# Side-chain substitutions in a minibinder against a bacterial CENP-V/GFA protein

A site built from loops and short stretches of strand presents a mixed chemical surface, with aromatic rings and prolines lying beside charged side chains and exposed backbone. A binder has to cover the nonpolar parts without leaving the polar ones buried and unpaired. That was the problem posed here by a bacterial CENP-V/GFA domain-containing protein, the target of a helical minibinder of 65 residues.

Target sequence: MVRGRCLCGCVRFEAELPPRFVAHCHCVHCTRAHGAGVVTWAGFEAGRFRIVAGGERLSRYRTETEATRSFCGTCGTTLLFESPRWAGEVHVTVANLVDPLGQDPTGHAYADRAPDWCPILDELPRFGGESGMEPLDGEGARE

Starting binder sequence: AKSAREIYDWIKKFIEENKDKKSPDEIEKELEKVYQELKRQGLKAAANAFKFMMHILVRLLRLAQ

Here is the predicted structure of the unmutated complex.
């Protein structure tokens, strides 16, 4: 089990290990919503995730793509991502976990959208293209 | 070294061959074993690409159920 929280601690959650994935996302929705050059996500099966405190303080924003981005209404900390395209999963920001996840990121989604001021410097596989999830053929895997 | 595209195609084929015989959870468990073996062999890039793509492809299978 891993615990997470917002900056002020009012919203707290738990998730049962292991996550289904851990990955870096560089898309503009993630970077803009979080004020960051990259957001690292861990995806959990929804039945393995629960809000354990402060759920009434959780605010939600529904995007035009029907995704829901959830954040603490008190301190503004962005915490969760949910989408019909990922039905049955809750994606949590790894940065807000207070326990070891036990699993490292395995790749970069939307790597071709990484901002110039926050370049990718590791050797993890890079994915991109129209879906953001297509292999960037040959280059990342060979390096 | 195998390309990311080759790994992607392999996982798609494995899923296609098993989707009528096994649940998505069972398929994911089998693919996890392959991932762990790639890690054990020290094939770091292949293992990372495999893990990333297996999640995407098993996800698509769950949506098709």
């Amino acid at each position: 089990m891993v615990r997470g929280r917002c900056l002020c601690g009012c919203v707290r959650f738990e998730a049962e290990l292991p996550p289904r994935f851990v990955a870096h996302c560089h898309c503009v929705h993630c970077t803009r919503a979080h004020g960051a050059g990259v957001v690292t996500w861990a995806g959990f099966e929804a039945g393995r995730f629960r809000i354990v405190a402060g759920g009434e303080r959780l605010s939600r924003y529904r995007t035009e793509t029907e995704a829901t981005r959830s954040f603490c209404g008190t301190c503004g900390t962005t915490l969760l991502f949910e989408s019909p395209r990922w039905a049955g999963e809750v994606h949590v920001t790894v940065a807000n976990l207070v326990d070891p996840l036990g699993q490292d990121p395995t790749g970069h989604a939307y790597a071709d959208r990484a901002p110039d001021w926050c370049p990718i410097l590791d050797e993890l596989p890079r994915f991109g293209g129209e879906s953001g999830m297509e292999p960037l053929d040959g280059e990342g895997a060979r390096e | 070294a195998k390309s990311a595209r080759e790994i992607y195609d392999w996982i798609k084929k494995f899923i296609e061959e098993n989707k009528d015989k096994k649940s998505p959870d069972e398929i994911e468990k089998e693919l996890e074993k392959v991932y762990q073996e790639l890690k054990r062999q020290g094939l770091k890039a292949a293992a990372n690409a495999f893990k990333f793509m297996m999640h995407i492809l098993v996800r698509l299978l769950r949506l098709a159920q």

All structures were predicted, and the binding outcomes were computed from their interfaces rather than measured. The starting binder met the target mainly through its third helix. Each round altered the best design so far and was compared with it, and only substitutions that brought a predicted gain were carried forward.

## The binding face of helix 3

In round 1, R62W near the end of helix 3 left predicted binding about the same. The arginine had been close to the like charge of target R20, whereas tryptophan found no stable partner. Removing that possible repulsion did not appear to be enough, even with added packing by binder F52 and I56.

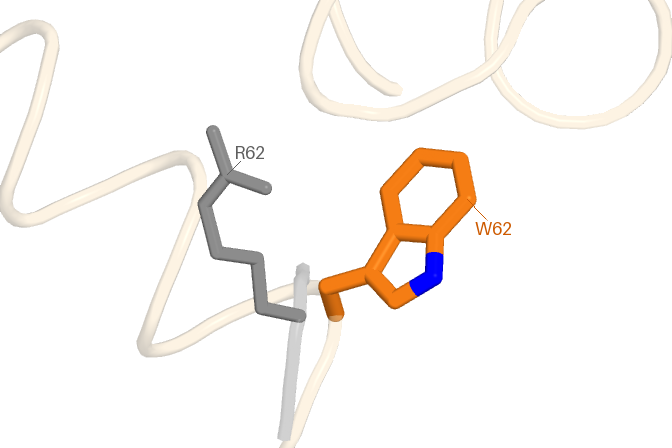
R62W, with the old binder laid onto the new pose, the old side chain gray and the new one orange; target residues, blue in close-ups, are too distant to be drawn here. Dashes in these pictures mark polar contacts in a single prediction; the text counts only contacts that most of the models share.

Round 2 combined N48T with F52Y and gave a predicted loss. Binder N48 had rested against target T106 and P125, and binder F52 against target A23, G107, A109, F127 and M133. The variant could not be placed reliably on the target, so its contacts offered no explanation, and neither substitution could be blamed alone.

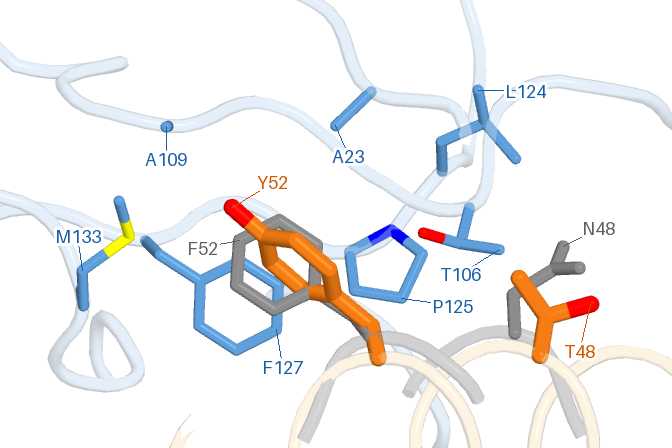
N48T and F52Y, with target residues including A23, T106, P125, F127 and M133.

M53Y, in round 3, was also expected to hurt. Methionine had lain against target F127, but with tyrosine the binding arrangement was uncertain. A rigid ring may have fitted poorly where a flexible chain had been accommodated.

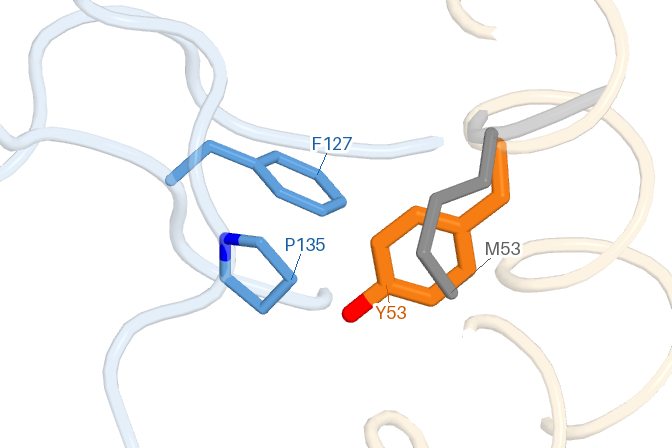
M53Y beside target F127 and P135.

Round 4 introduced I56Y, a large predicted gain. Isoleucine had touched only target M133; tyrosine kept that contact and formed a hydrogen bond to target S131. Binder F52 also picked up target H108, while binder H55 lost target R20. A ring tipped with a hydroxyl plausibly suited a loop offering both a nonpolar and a polar partner. I56Y was carried forward.

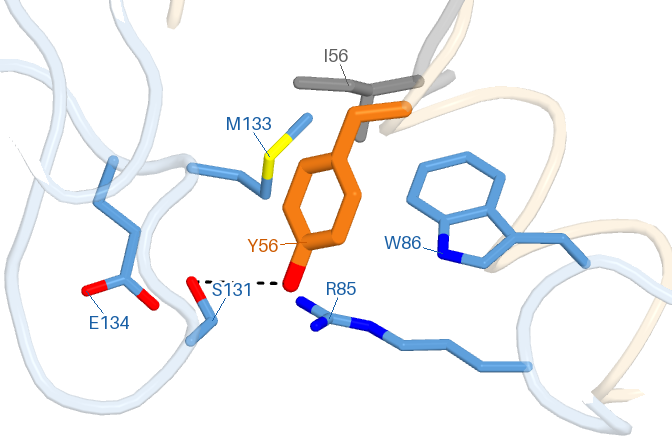
I56Y with target R85, W86, S131, M133 and E134.

Removing that hydroxyl with Y56F in round 5 produced a predicted loss. Phenylalanine packed against target W86, S131 and M133 but could not make the hydrogen bond. The comparison suggested that the hydroxyl contributed something beyond the ring itself.

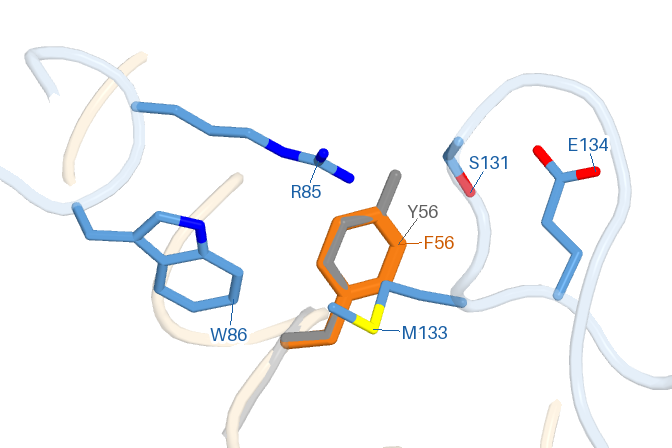
Y56F with target R85, W86, S131, M133 and E134.

In round 6, A49M was expected to hurt badly. Both side chains contacted target P125, and binder A4 gained a contact with target P135, so the contacts alone did not explain the result. One possibility is that alanine let helix 3 approach the proline closely and methionine crowded it.

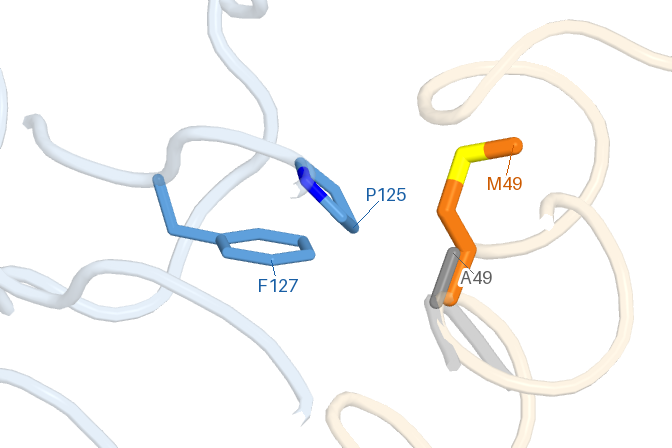
A49M beside target P125 and F127.

## The target's W86 loop and F127 patch

R59Q, farther along helix 3, brought a predicted gain in round 7. Arginine had packed against target R85 and W86, hydrogen-bonded to the A87 backbone and formed a salt bridge with E89. Glutamine gave up the salt bridge but stayed against W86 and bonded to the backbone of both R85 and A87. Elsewhere, binder H55 gained packing on target R20 and E89, binder A4 reached target P135, and binder E28 lost its salt bridge to target R20.

A neutral amide can both donate and accept hydrogen bonds, which may have matched this loop's backbone better than arginine did. R59Q joined I56Y in the best design so far.

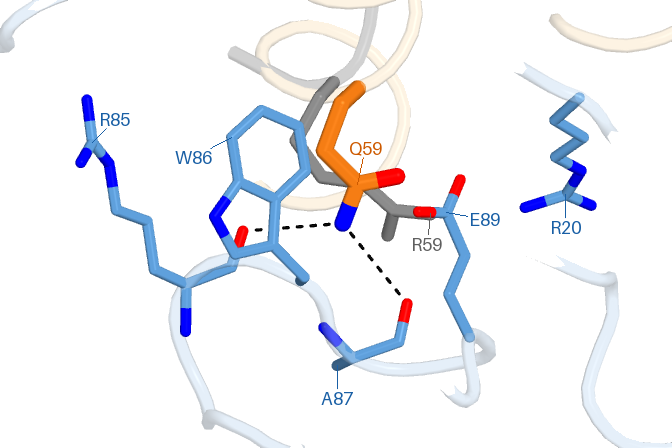
R59Q with target R20, R85, W86, A87 and E89.

Round 8 tested F52V, and the predicted loss was large. From the middle of the binding face, phenylalanine had spanned target A23, the stretch from T106 to A109, F127 and M133. Valine reached only T106 and F127, probably leaving much of that surface uncovered. Binder Y8 switched from packing against target E134 to hydrogen bonding with it, which did not compensate.

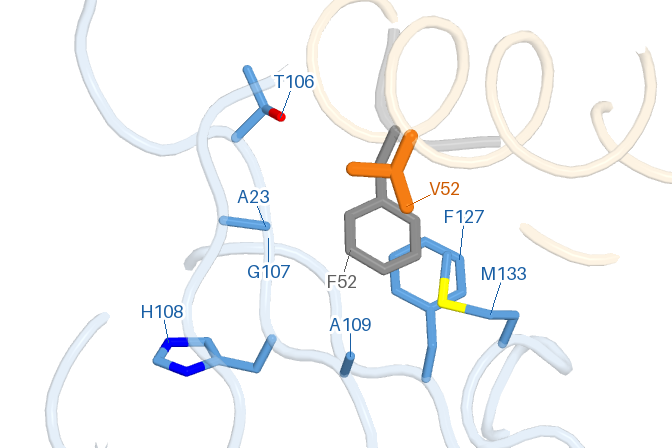
F52V among target A23, T106, G107, H108, A109, F127 and M133.

A predicted loss also followed H55L in round 9. Histidine had lain against target R20, F21, W86 and E89, with a hydrogen bond to E89; leucine retained only R20 and F21. Binder Q59 also lost its bond to target A87, although binder E28 and Y56 regained their polar links to target R20 and S131, respectively. This partly aromatic, partly charged surface seemed to prefer a polar ring to an aliphatic chain.

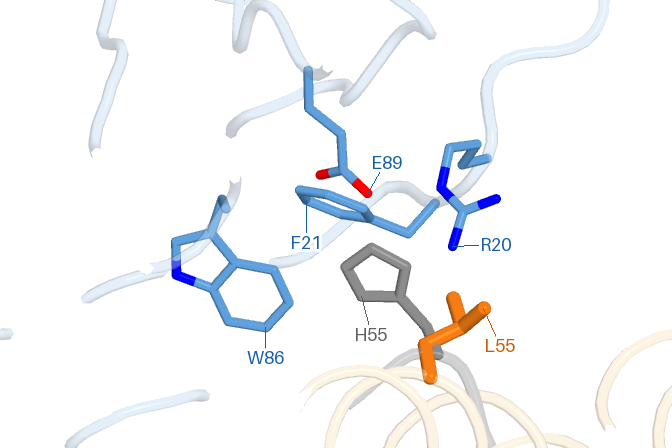
H55L with target R20, F21, W86 and E89.

In round 10, M53P was expected to hurt. Methionine had contacted target F127 and P135, and proline kept only F127. The neighbouring binder residue F52 lost target T106 and G107 while gaining F21. Proline lacks the backbone NH needed for helical hydrogen bonding, so it may have distorted helix 3 and shifted the ring.

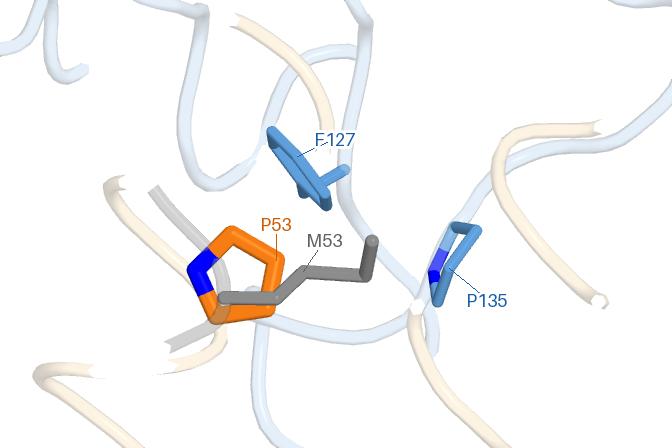
M53P beside target F127 and P135.

Round 11 paired K2P with M53S for a predicted gain. Position 2, in the binder's N-terminal loop, had no persistent target contact before or after. Serine only grazed target F127, where methionine had packed against both F127 and P135, so the contacts did not account for the improvement. Proline might have steadied the start of helix 1, or serine might have eased crowding, but neither was tested alone. Both were kept, alongside I56Y and R59Q.

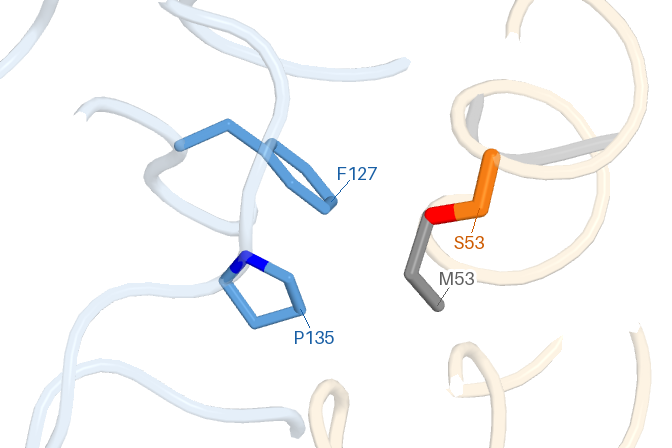
M53S beside target F127 and P135.

Together, F52V and Y56Q gave a large predicted loss in round 12. Valine again held only target T106 and F127, glutamine kept tyrosine's contacts with target W86 and M133, and binder A4 lost target P135. Round 8 made the missing phenylalanine ring a likely contributor, but the share due to Y56Q remained unknown.

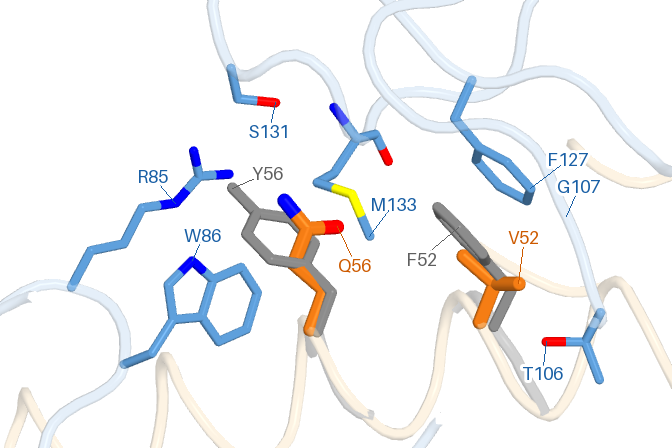
F52V and Y56Q, with target residues including W86, T106, F127, S131 and M133.

## The binder's N-terminal edge and the centre of the interface

A4G, in helix 1, made no appreciable difference to predicted binding in round 13. Alanine's packing against target P135 gave way to a hydrogen bond from the glycine backbone to target D137. The exchange may have been roughly even, or this edge may have contributed little. Alanine was retained.

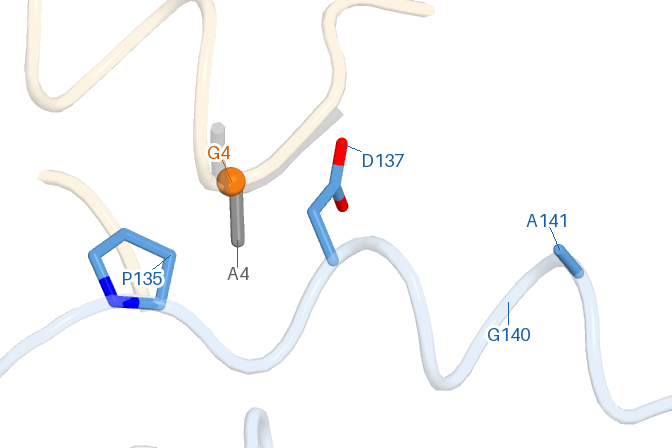
A4G with target P135, D137, G140 and A141.

Round 14 tried A1K, which was likewise neutral in the prediction. The binder's first residue had touched target E143 as alanine, but as lysine it made no lasting contact, despite the opposite charges. Both residues lay at chain ends, where mobility could make pairing difficult.

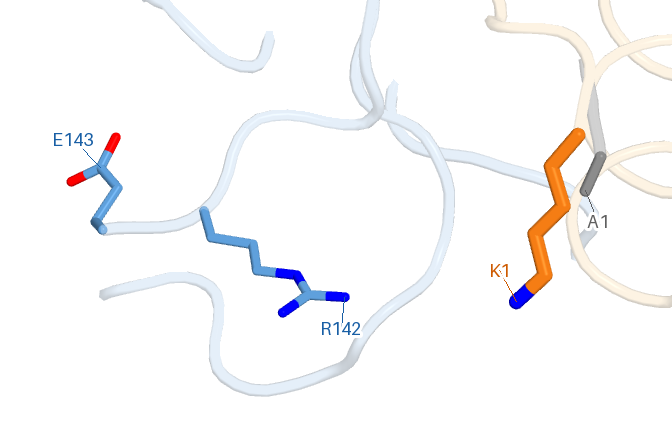
A1K near target R142 and E143.

In round 15, the helix 3 pair F52N and H55I was expected to hurt. Asparagine hydrogen-bonded to target T106 and touched F127 but lacked the broad reach of phenylalanine. Isoleucine contacted only target F21, giving up histidine's other packing and its bond to target E89. Both positions lost a ring and much of their contact, and their effects could not be separated.

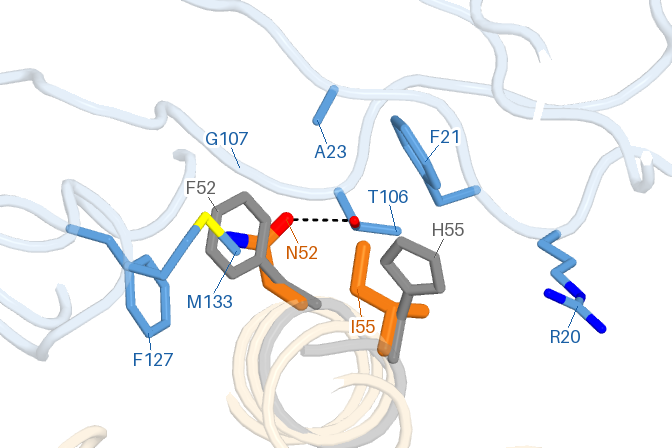
F52N and H55I with target R20, F21, A23, T106, G107, F127 and M133.

Round 16 repeated F52V alone, now in the presence of P2 and S53 on the binder, and again gave a predicted loss. Contacts shrank to target T106 and F127 as before. The penalty was less severe than in round 8, but it supported the inference that valine was too small for this surface.

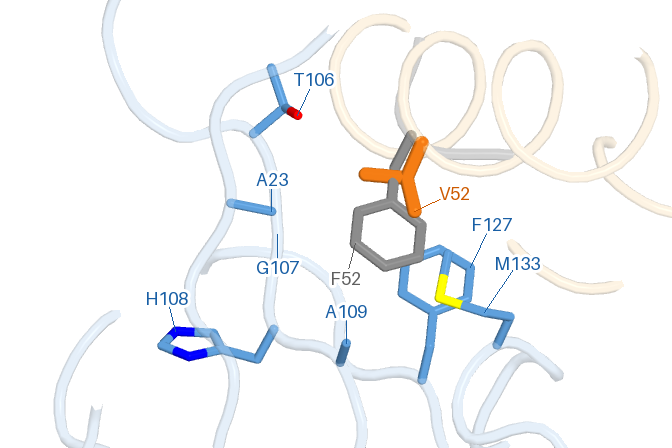
F52V among target A23, T106, G107, H108, A109, F127 and M133.

With A1L in round 17, predicted binding was essentially unchanged. Leucine did not maintain alanine's contact with target E143, and binder A4 lost target P135. Neither peripheral contact therefore appeared to matter much.

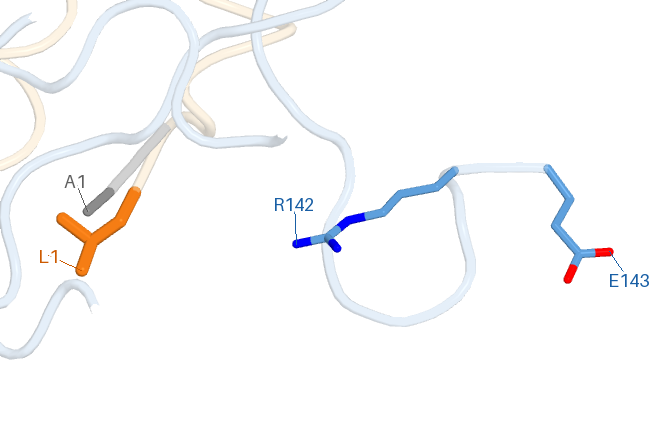
A1L near target R142 and E143.

Round 18 restored the starting residue with Y56I, at a predicted loss. Both side chains packed against target W86 and M133, and the tyrosine's earlier hydrogen bond to target S131 was not evident in the best design so far. The contacts thus did not explain the difference, though a flat ring may have fitted those partners better than a branched chain.

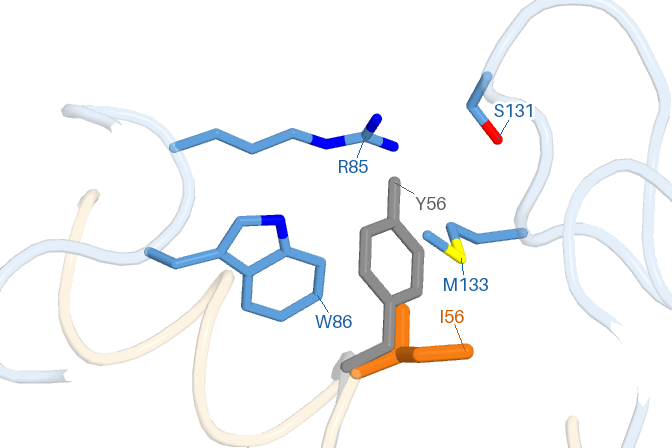
Y56I with target R85, W86, S131 and M133.

## The interface as a whole

The best design overall was the round 11 variant, carrying K2P, M53S, I56Y and R59Q. It showed a large predicted gain over the start, and its interface was modelled with confidence.

Final binder sequence: APSAREIYDWIKKFIEENKDKKSPDEIEKELEKVYQELKRQGLKAAANAFKFSMHYLVQLLRLAQ

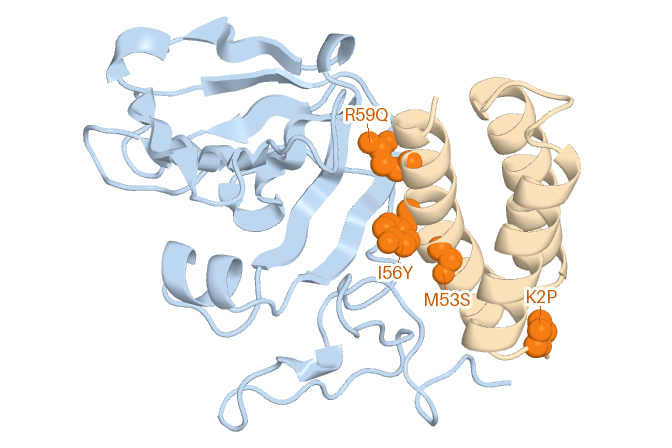
The whole final complex, with the target pale blue, the binder pale orange and the side chains that differ from the start shown as orange spheres.

The predictions favored an interface carried by binder positions 52, 55, 56 and 59 on one face of helix 3. Phenylalanine did best at 52, covering target A23, T106 to A109, F127 and M133. At 55 they preferred histidine, which combined packing on target F21 and W86 with a hydrogen bond to E89. Tyrosine at 56, against target W86 and M133, outranked both phenylalanine and isoleucine. At 59, a neutral glutamine bonded to the backbone of target R85 and A87 outranked arginine, despite the latter's salt bridge.

Around this core, the predictions favored a small alanine at binder position 49 and accepted serine at 53, at least together with K2P, while the substitutions tried at 1, 4 and 62 made little difference. They argued against the bulk of methionine at 49, against tyrosine or proline at 53, and against replacing the rings at 52, 55 or 56 with aliphatic side chains.